The starting design was a 66-residue minibinder that laid two helices against an Asp23/Gls24 family envelope stress response protein from Candidatus Bipolaricaulota.

Target sequence, possibly one domain of the protein: MARDEELIGESPEEGQISISRDVIATIAGLAAVDVAGVAPPRGGTMPRGEAVRRLVEVELSEGRVRLALKVGVLYGHAVQEVAQALQTRVKAEVEKMTALPVDEVNVEVVRVVFPEEGRRKGRSS

Starting binder sequence: SRAELEEVYFFLELHMNKGIARYEALMEKAKGSKKKRARYKQQKEAMVAIYQNIMKHLQEMIDAAN

Predicted starting complex, target first:
Amino acid sequence: MARDEELIGESPEEGQISISRDVIATIAGLAAVDVAGVAPPRGGTMPRGEAVRRLVEVELSEGRVRLALKVGVLYGHAVQEVAQALQTRVKAEVEKMTALPVDEVNVEVVRVVFPEEGRRKGRSS
Amino acid sequence: SRAELEEVYFFLELHMNKGIARYEALMEKAKGSKKKRARYKQQKEAMVAIYQNIMKHLQEMIDAAN
Repeated sequence: MARDEELIGESPEEGQISISRDVIATIAGLAAVDVAGVAPPRGGTMPRGEAVRRLVEVELSEGRVRLALKVGVLYGHAVQEVAQALQTRVKAEVEKMTALPVDEVNVEVVRVVFPEEGRRKGRSS
Repeated sequence: SRAELEEVYFFLELHMNKGIARYEALMEKAKGSKKKRARYKQQKEAMVAIYQNIMKHLQEMIDAAN
């Protein structure tokens, strides 16, 4: 028999509009780009302003947050230390600013980036 | 920078206003149910409180920037 929609008809769109995922992603991204040793996940420069949200995927369910970050790490930084610093800083900042519990911060390091120092600078030899 | 933080503040305000409008539409659609309207109103108020807390933190960062 069909059940009354009241108990099972609460769709995600009706029960889950508490805060935009893009806003949560922006907050997480701002925290992430501030961690020492973090580099862009693709070529080019680090995103800035609200564009930092592009580093972050957000799952928001029943007021609980799960985050996934894709970043690069600068050569000379320990990947594990950078990943742990990301997890700690992003969780702390998102929880502070949103007051929503963050259950997970998954960090995927997709490349290691060599610092560009102007390779084309004059070389006398 | 101050300008980047102000851009983020404006971005948050836009999203908050979109959320308010959506909850108000849901409340209008639920005119026949006092229980649903009360739930949507509570959810709207909870959402606004979250945005306002974030915007308060952002304002503090903006005020501290040179």

All structures and binding effects described here, however plausible, were computed rather than measured.

On binder helix 1, E4 formed a salt bridge with target R48, E7 lay near the like-charged target E50, and V8 rested against target T26, L30 and G49. Binder F11, L12 and H15 gathered around target V23, with H15 hydrogen bonding to target S20. On helix 2, Y51 hydrogen bonded to the backbone of that serine, while I50, Y51, I54 and H57 together covered a largely nonpolar surface that included target I19, I27, M97 and T98. This design served as the first lead. Below, residues belong to the binder unless marked as the target's.

The substitution I50T, in helix 2, left the ranking about where it was. Isoleucine had touched target I19 and T98; the smaller threonine kept only I19, and binder L26 picked up target P12. A fully nonpolar side chain seemed unnecessary at position 50, but the variant was not adopted.

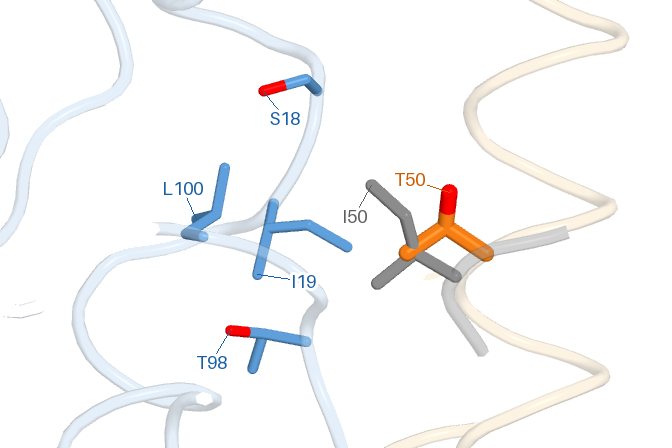
I50T beside target S18, I19, T98 and L100, with the old side chain in gray, the new one in orange and target residues in blue. Dashes in these pictures mark polar contacts in a single prediction; only those that persist from model to model count as bonds in the text.

The variant E4M/V8K/L26S/M47I ranked far worse than the current lead, and could not be placed reliably on the target. Methionine at position 4 could not form the salt bridge to target R48, and lysine at position 8 put a long, charged chain where valine had fitted against target T26 and L30. Either may have been costly, though neither was separated from the changes at L26, which had no stable contact, and M47, which had touched target S18.

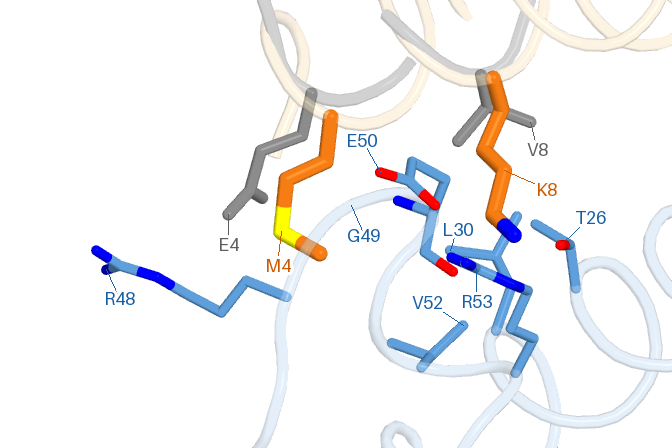
V8K and E4M, superimposed on the lead's pose, with target T26, L30, R48 and G49.

With Y23M, in helix 1, the design ranked about the same and the lead was retained. The tyrosine had only grazed target I17 and S18, and methionine made no lasting contact, so the ring appeared to contribute little in this background.

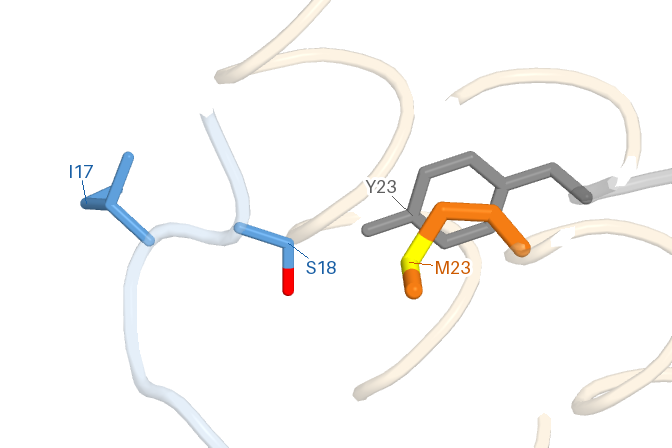
Y23M with target I17 and S18.

Combining L12H/R22M/Y40N/I54T gave a design that ranked far worse and had no dependable predicted pose. R22 and Y40 had lacked steady partners, whereas L12 had met target V23 and I54 had nestled among target I27, M97 and T98. Putting polar groups into these nonpolar contacts, on both helices at once, was the likeliest cause.

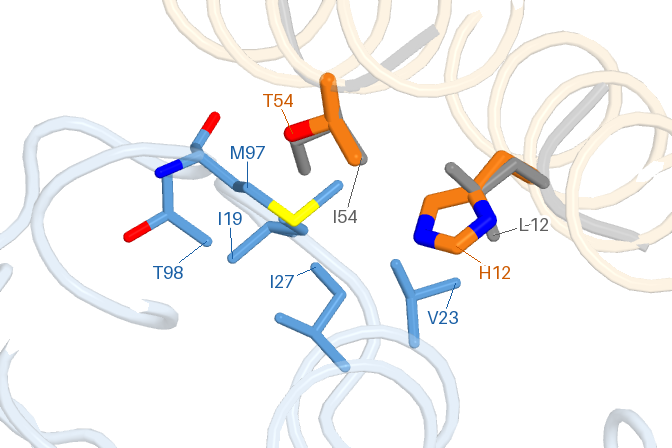
I54T and L12H, overlaid on the lead's pose, with target V23, I27, M97 and T98.

Y40R/Q43R/Y51R/L58R, all in helix 2, ranked worse. R51 lost the tyrosine's packing against target I19 and V23 and its hydrogen bond to target S20. R43 merely brushed the target's Q16 to S18 loop, and R40 and R58 found no stable partner. The binder shifted, bringing F11 and L12 onto target T26 while F11 left target V23. Loss of Y51 was a plausible contributor, although the added positive charge may also have mattered.

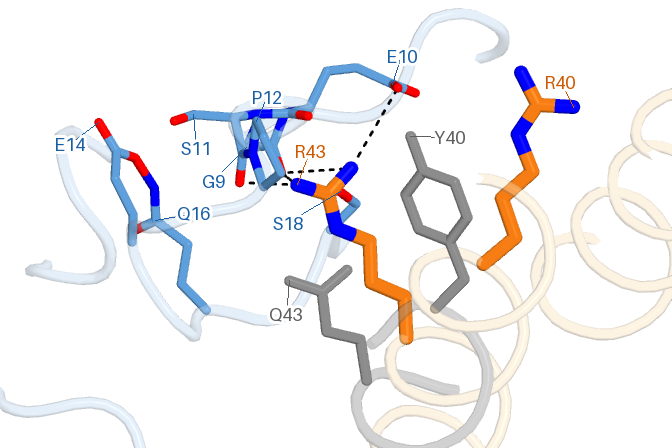
Q43R and Y40R near target E10, P12, E14, Q16 and S18.

The H15Y/L26Y/Y40K/I54Y variant ranked far below the current lead, and its position on the target was uncertain. Positions 26 and 40 had made no regular contacts. Tyrosine may have been too long to reproduce the hydrogen bond from H15 to target S20, or too bulky for the space I54 occupied beside target I27 and M97.

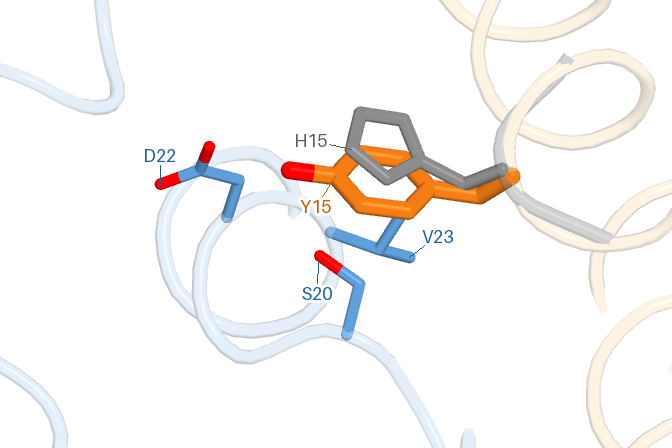
H15Y, placed on the lead's pose, with target S20, D22 and V23.

E4D/F11H/K35R/Y51I ranked worse, with no pose reliable enough to show new contacts. It shortened the acid paired with target R48 and exchanged a basic residue outside the interface. It also replaced F11 with a smaller, more polar ring, and Y51 with a side chain unable to hydrogen bond. Both aromatics had covered target V23, which made them reasonable suspects, but this variant alone could not apportion the loss.

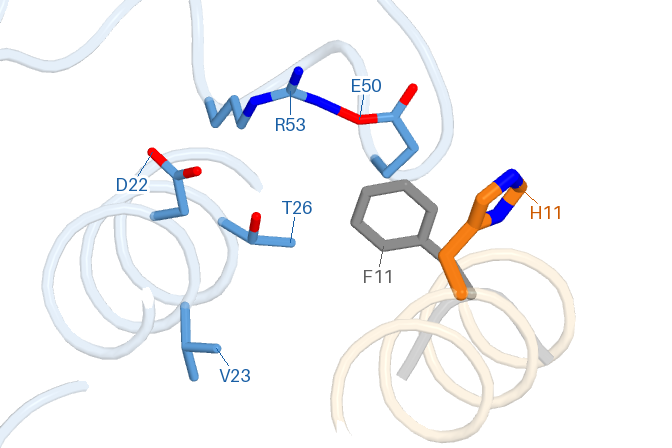
F11H among target D22, V23, T26, E50 and R53.

A far worse ranking followed from F11W/R39H/N53F/I54S, and the modelled complex was again unreliable. Tryptophan enlarged a ring that had sat among target D22, V23, E50 and R53, and histidine probably gave up the salt bridge from R39 to target E10. Phenylalanine added bulk at the edge of target K96 and M97, while serine removed most of the nonpolar side chain at position 54. Every variant that altered I54 ranked far worse, though always in the company of other substitutions.

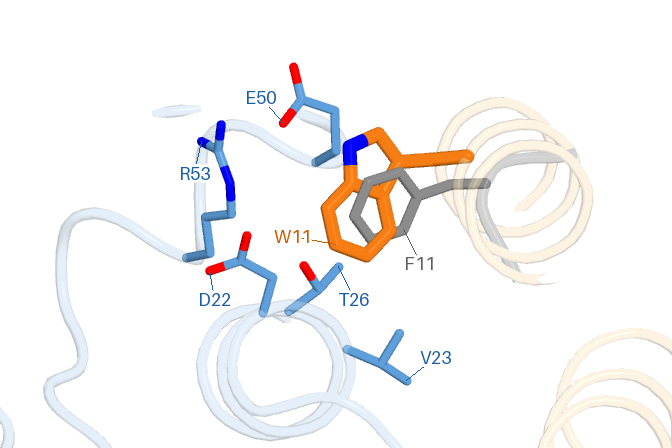
F11W with target D22, V23, T26, E50 and R53.

On its own, E4D ranked better and became the current lead. Near the start of helix 1, aspartate kept both the salt bridge to target R48 and the packing against target R48 and G49; elsewhere, I50 lost touch with target T98. These contacts did not explain the gain, although a shorter acid might hold the same charge pair with less flexibility to lose. The result suggested that E4D had not been the liability in the earlier combination.

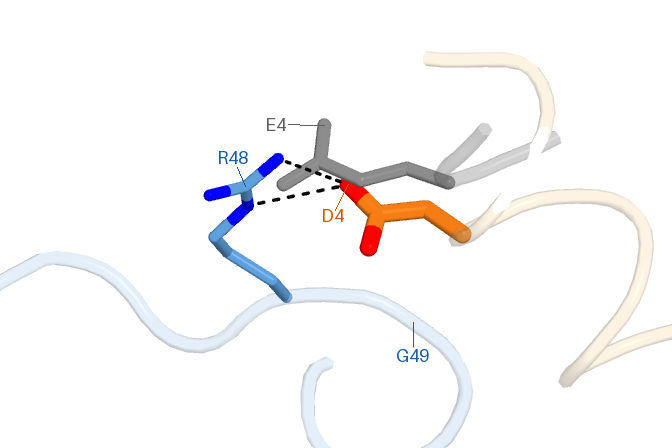
E4D beside target R48 and G49.

Added to that lead, L12V/L26F/K36Y/I50Q ranked far better, and all four substitutions were carried forward with E4D. The smaller V12 still reached target V23. F26 lay against target I17, whereas leucine had only skimmed target I8. Position 50, which in the E4D lead had touched target I17, now met target I19 as glutamine, and position 36 stayed off the interface. An aromatic ring on the loop isoleucine, with a polar residue tolerant of solvent nearby, may have suited this partly exposed surface, but no substitution was tested alone.

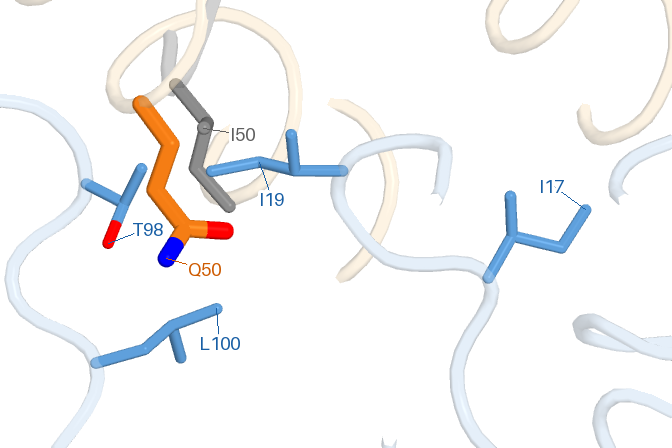
I50Q with target I17, I19, T98 and L100.

Y51T ranked far worse than the new lead. The short threonine scarcely reached target I19 and lost both the contact with target V23 and the hydrogen bond to the target S20 backbone. F11 also came away from target V23, and new contacts from H15 to target D22 and from M47 to target S18 evidently did not compensate. This single substitution pointed to Y51 as an anchor of the predicted interface.

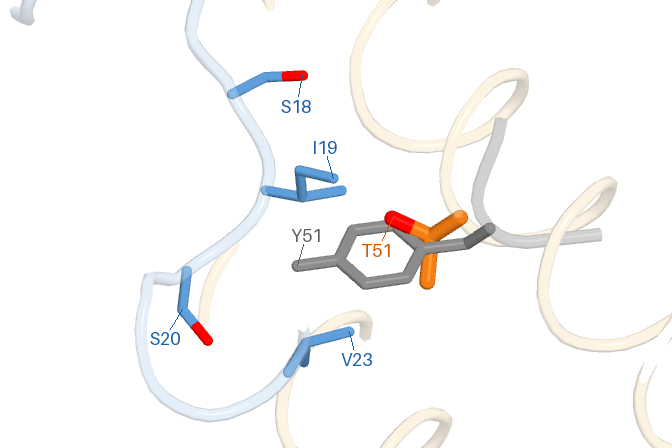
Y51T facing target S18, I19, S20 and V23.

The ranking was essentially unchanged by Y40L, in helix 2, and the lead stood. Leucine touched target P12 where tyrosine had had no steady partner, but this peripheral nonpolar contact apparently added little.

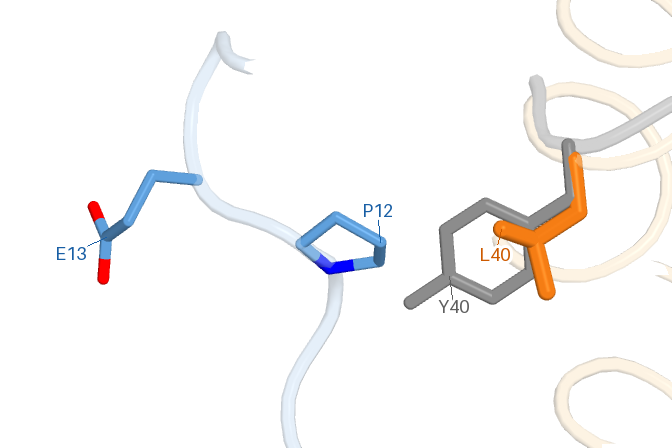
Y40L near target P12 and E13.

L58S, toward the end of helix 2, ranked about level with the current lead and was not kept. Serine gave up the leucine's contact with target M97, while Q50 lost target I19 and H57 lost target K96. Meanwhile R22, F26 and Y40 gained contacts along target G15 to I17. Either these changes balanced out or L58 had contributed little.

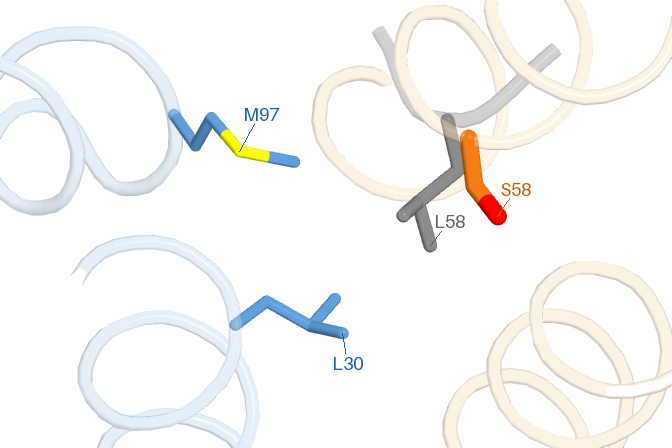
L58S with target L30 and M97.

The combination E7Q/R22E/F26I/Q50E ranked worse. Q7 stayed against target E50 and removed the like-charge pairing, and binder E50 still touched target I19. However, neither E22 nor I26 kept its predecessor's contact with target I17. Uncovering that isoleucine, or adding acids near an already acidic stretch of the target, may have outweighed any relief at position 7.

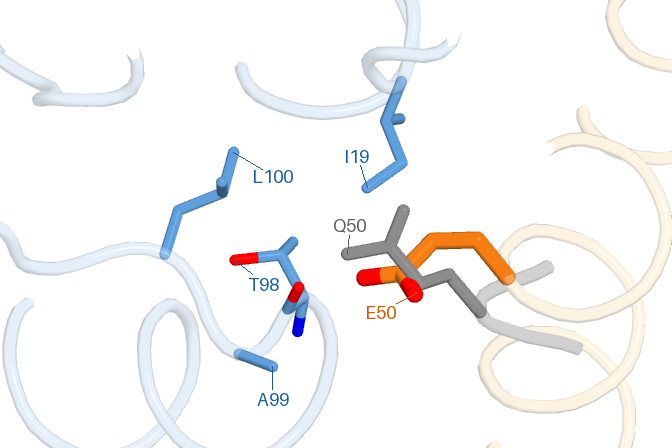
Q50E beside target I19, T98, A99 and L100.

With Y51W, the design ranked far worse. Although aromatic, tryptophan held none of the tyrosine's contacts with target I19, S20 and V23. The binder moved, separating H15 from target S20 and F11 from target V23, while M16, F26 and N53 found new partners. The site seemed to need the shape and hydroxyl of tyrosine, which a larger ring could not supply.

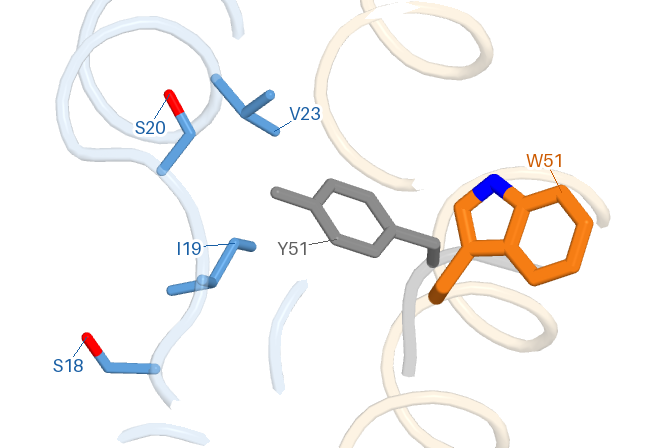
Y51W with target S18, I19, S20 and V23.

R22K, in helix 1, made no appreciable difference to the ranking and was not carried forward. Lysine preserved the positive charge but lost the arginine's contact with target I17. That contact therefore looked dispensable, and its loss alone was unlikely to explain the earlier variant containing R22E.

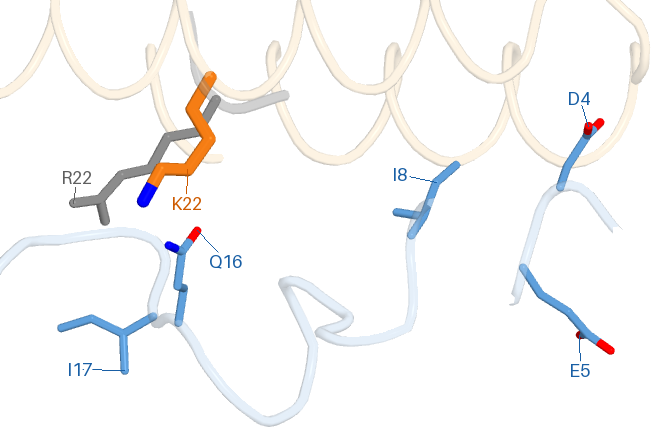
R22K near target D4, E5, I8, Q16 and I17.

Y51R, made alone, ranked worse than the current lead. Arginine made no persistent contact in place of the tyrosine's, F11 left target V23, and H15 lost its hydrogen bond to target S20. M16 moved onto target I19 and V23, and N53 bonded to the backbone of target K96, which may have softened the loss. Like threonine and tryptophan, the flexible, charged arginine apparently could not keep the neighboring residues seated.

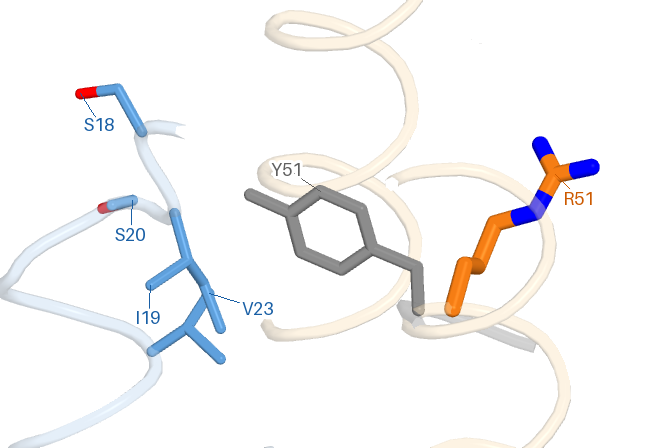
Y51R beside target S18, I19, S20 and V23.

The best design overall carried E4D/L12V/L26F/K36Y/I50Q. It ranked far better than the starting design, and its interface was predicted with confidence.

Final binder sequence: SRADLEEVYFFVELHMNKGIARYEAFMEKAKGSKKYRARYKQQKEAMVAQYQNIMKHLQEMIDAAN

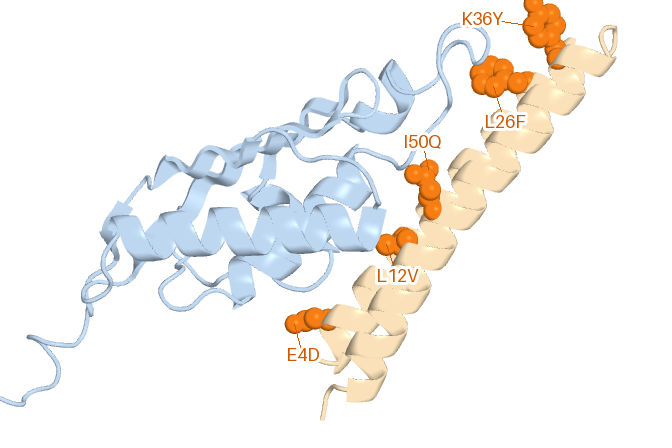
The final complex, with the target in pale blue, the binder in pale orange and the side chains of E4D/L12V/L26F/K36Y/I50Q as orange spheres.

Taken together, the predictions favored a binder centered on target I19, S20 and V23. The clearest preference was for tyrosine at position 51, with its ring on the nonpolar side chains and a hydrogen bond to the loop backbone. Around it, the best design kept an aromatic F11, a hydrogen-bonding H15, a compact nonpolar V8 against target T26 and L30, and a branched nonpolar I54 against target I27, M97 and T98, although the evidence for these came only from combined substitutions. Opposite target R48, aspartate was preferred to glutamate at position 4. V12, F26 and Q50, facing target V23, I17 and I19 respectively, were favored as a group along with the noncontacting Y36.

Positions 22, 23, 40, 50 and 58 tolerated the single substitutions tried. The predictions argued against smaller, larger or charged replacements for Y51 and, less directly, against charge at position 8, polar or bulky residues at position 54, different rings at positions 11 and 15, and exchanging F26 while adding acids beside the target's I17 loop.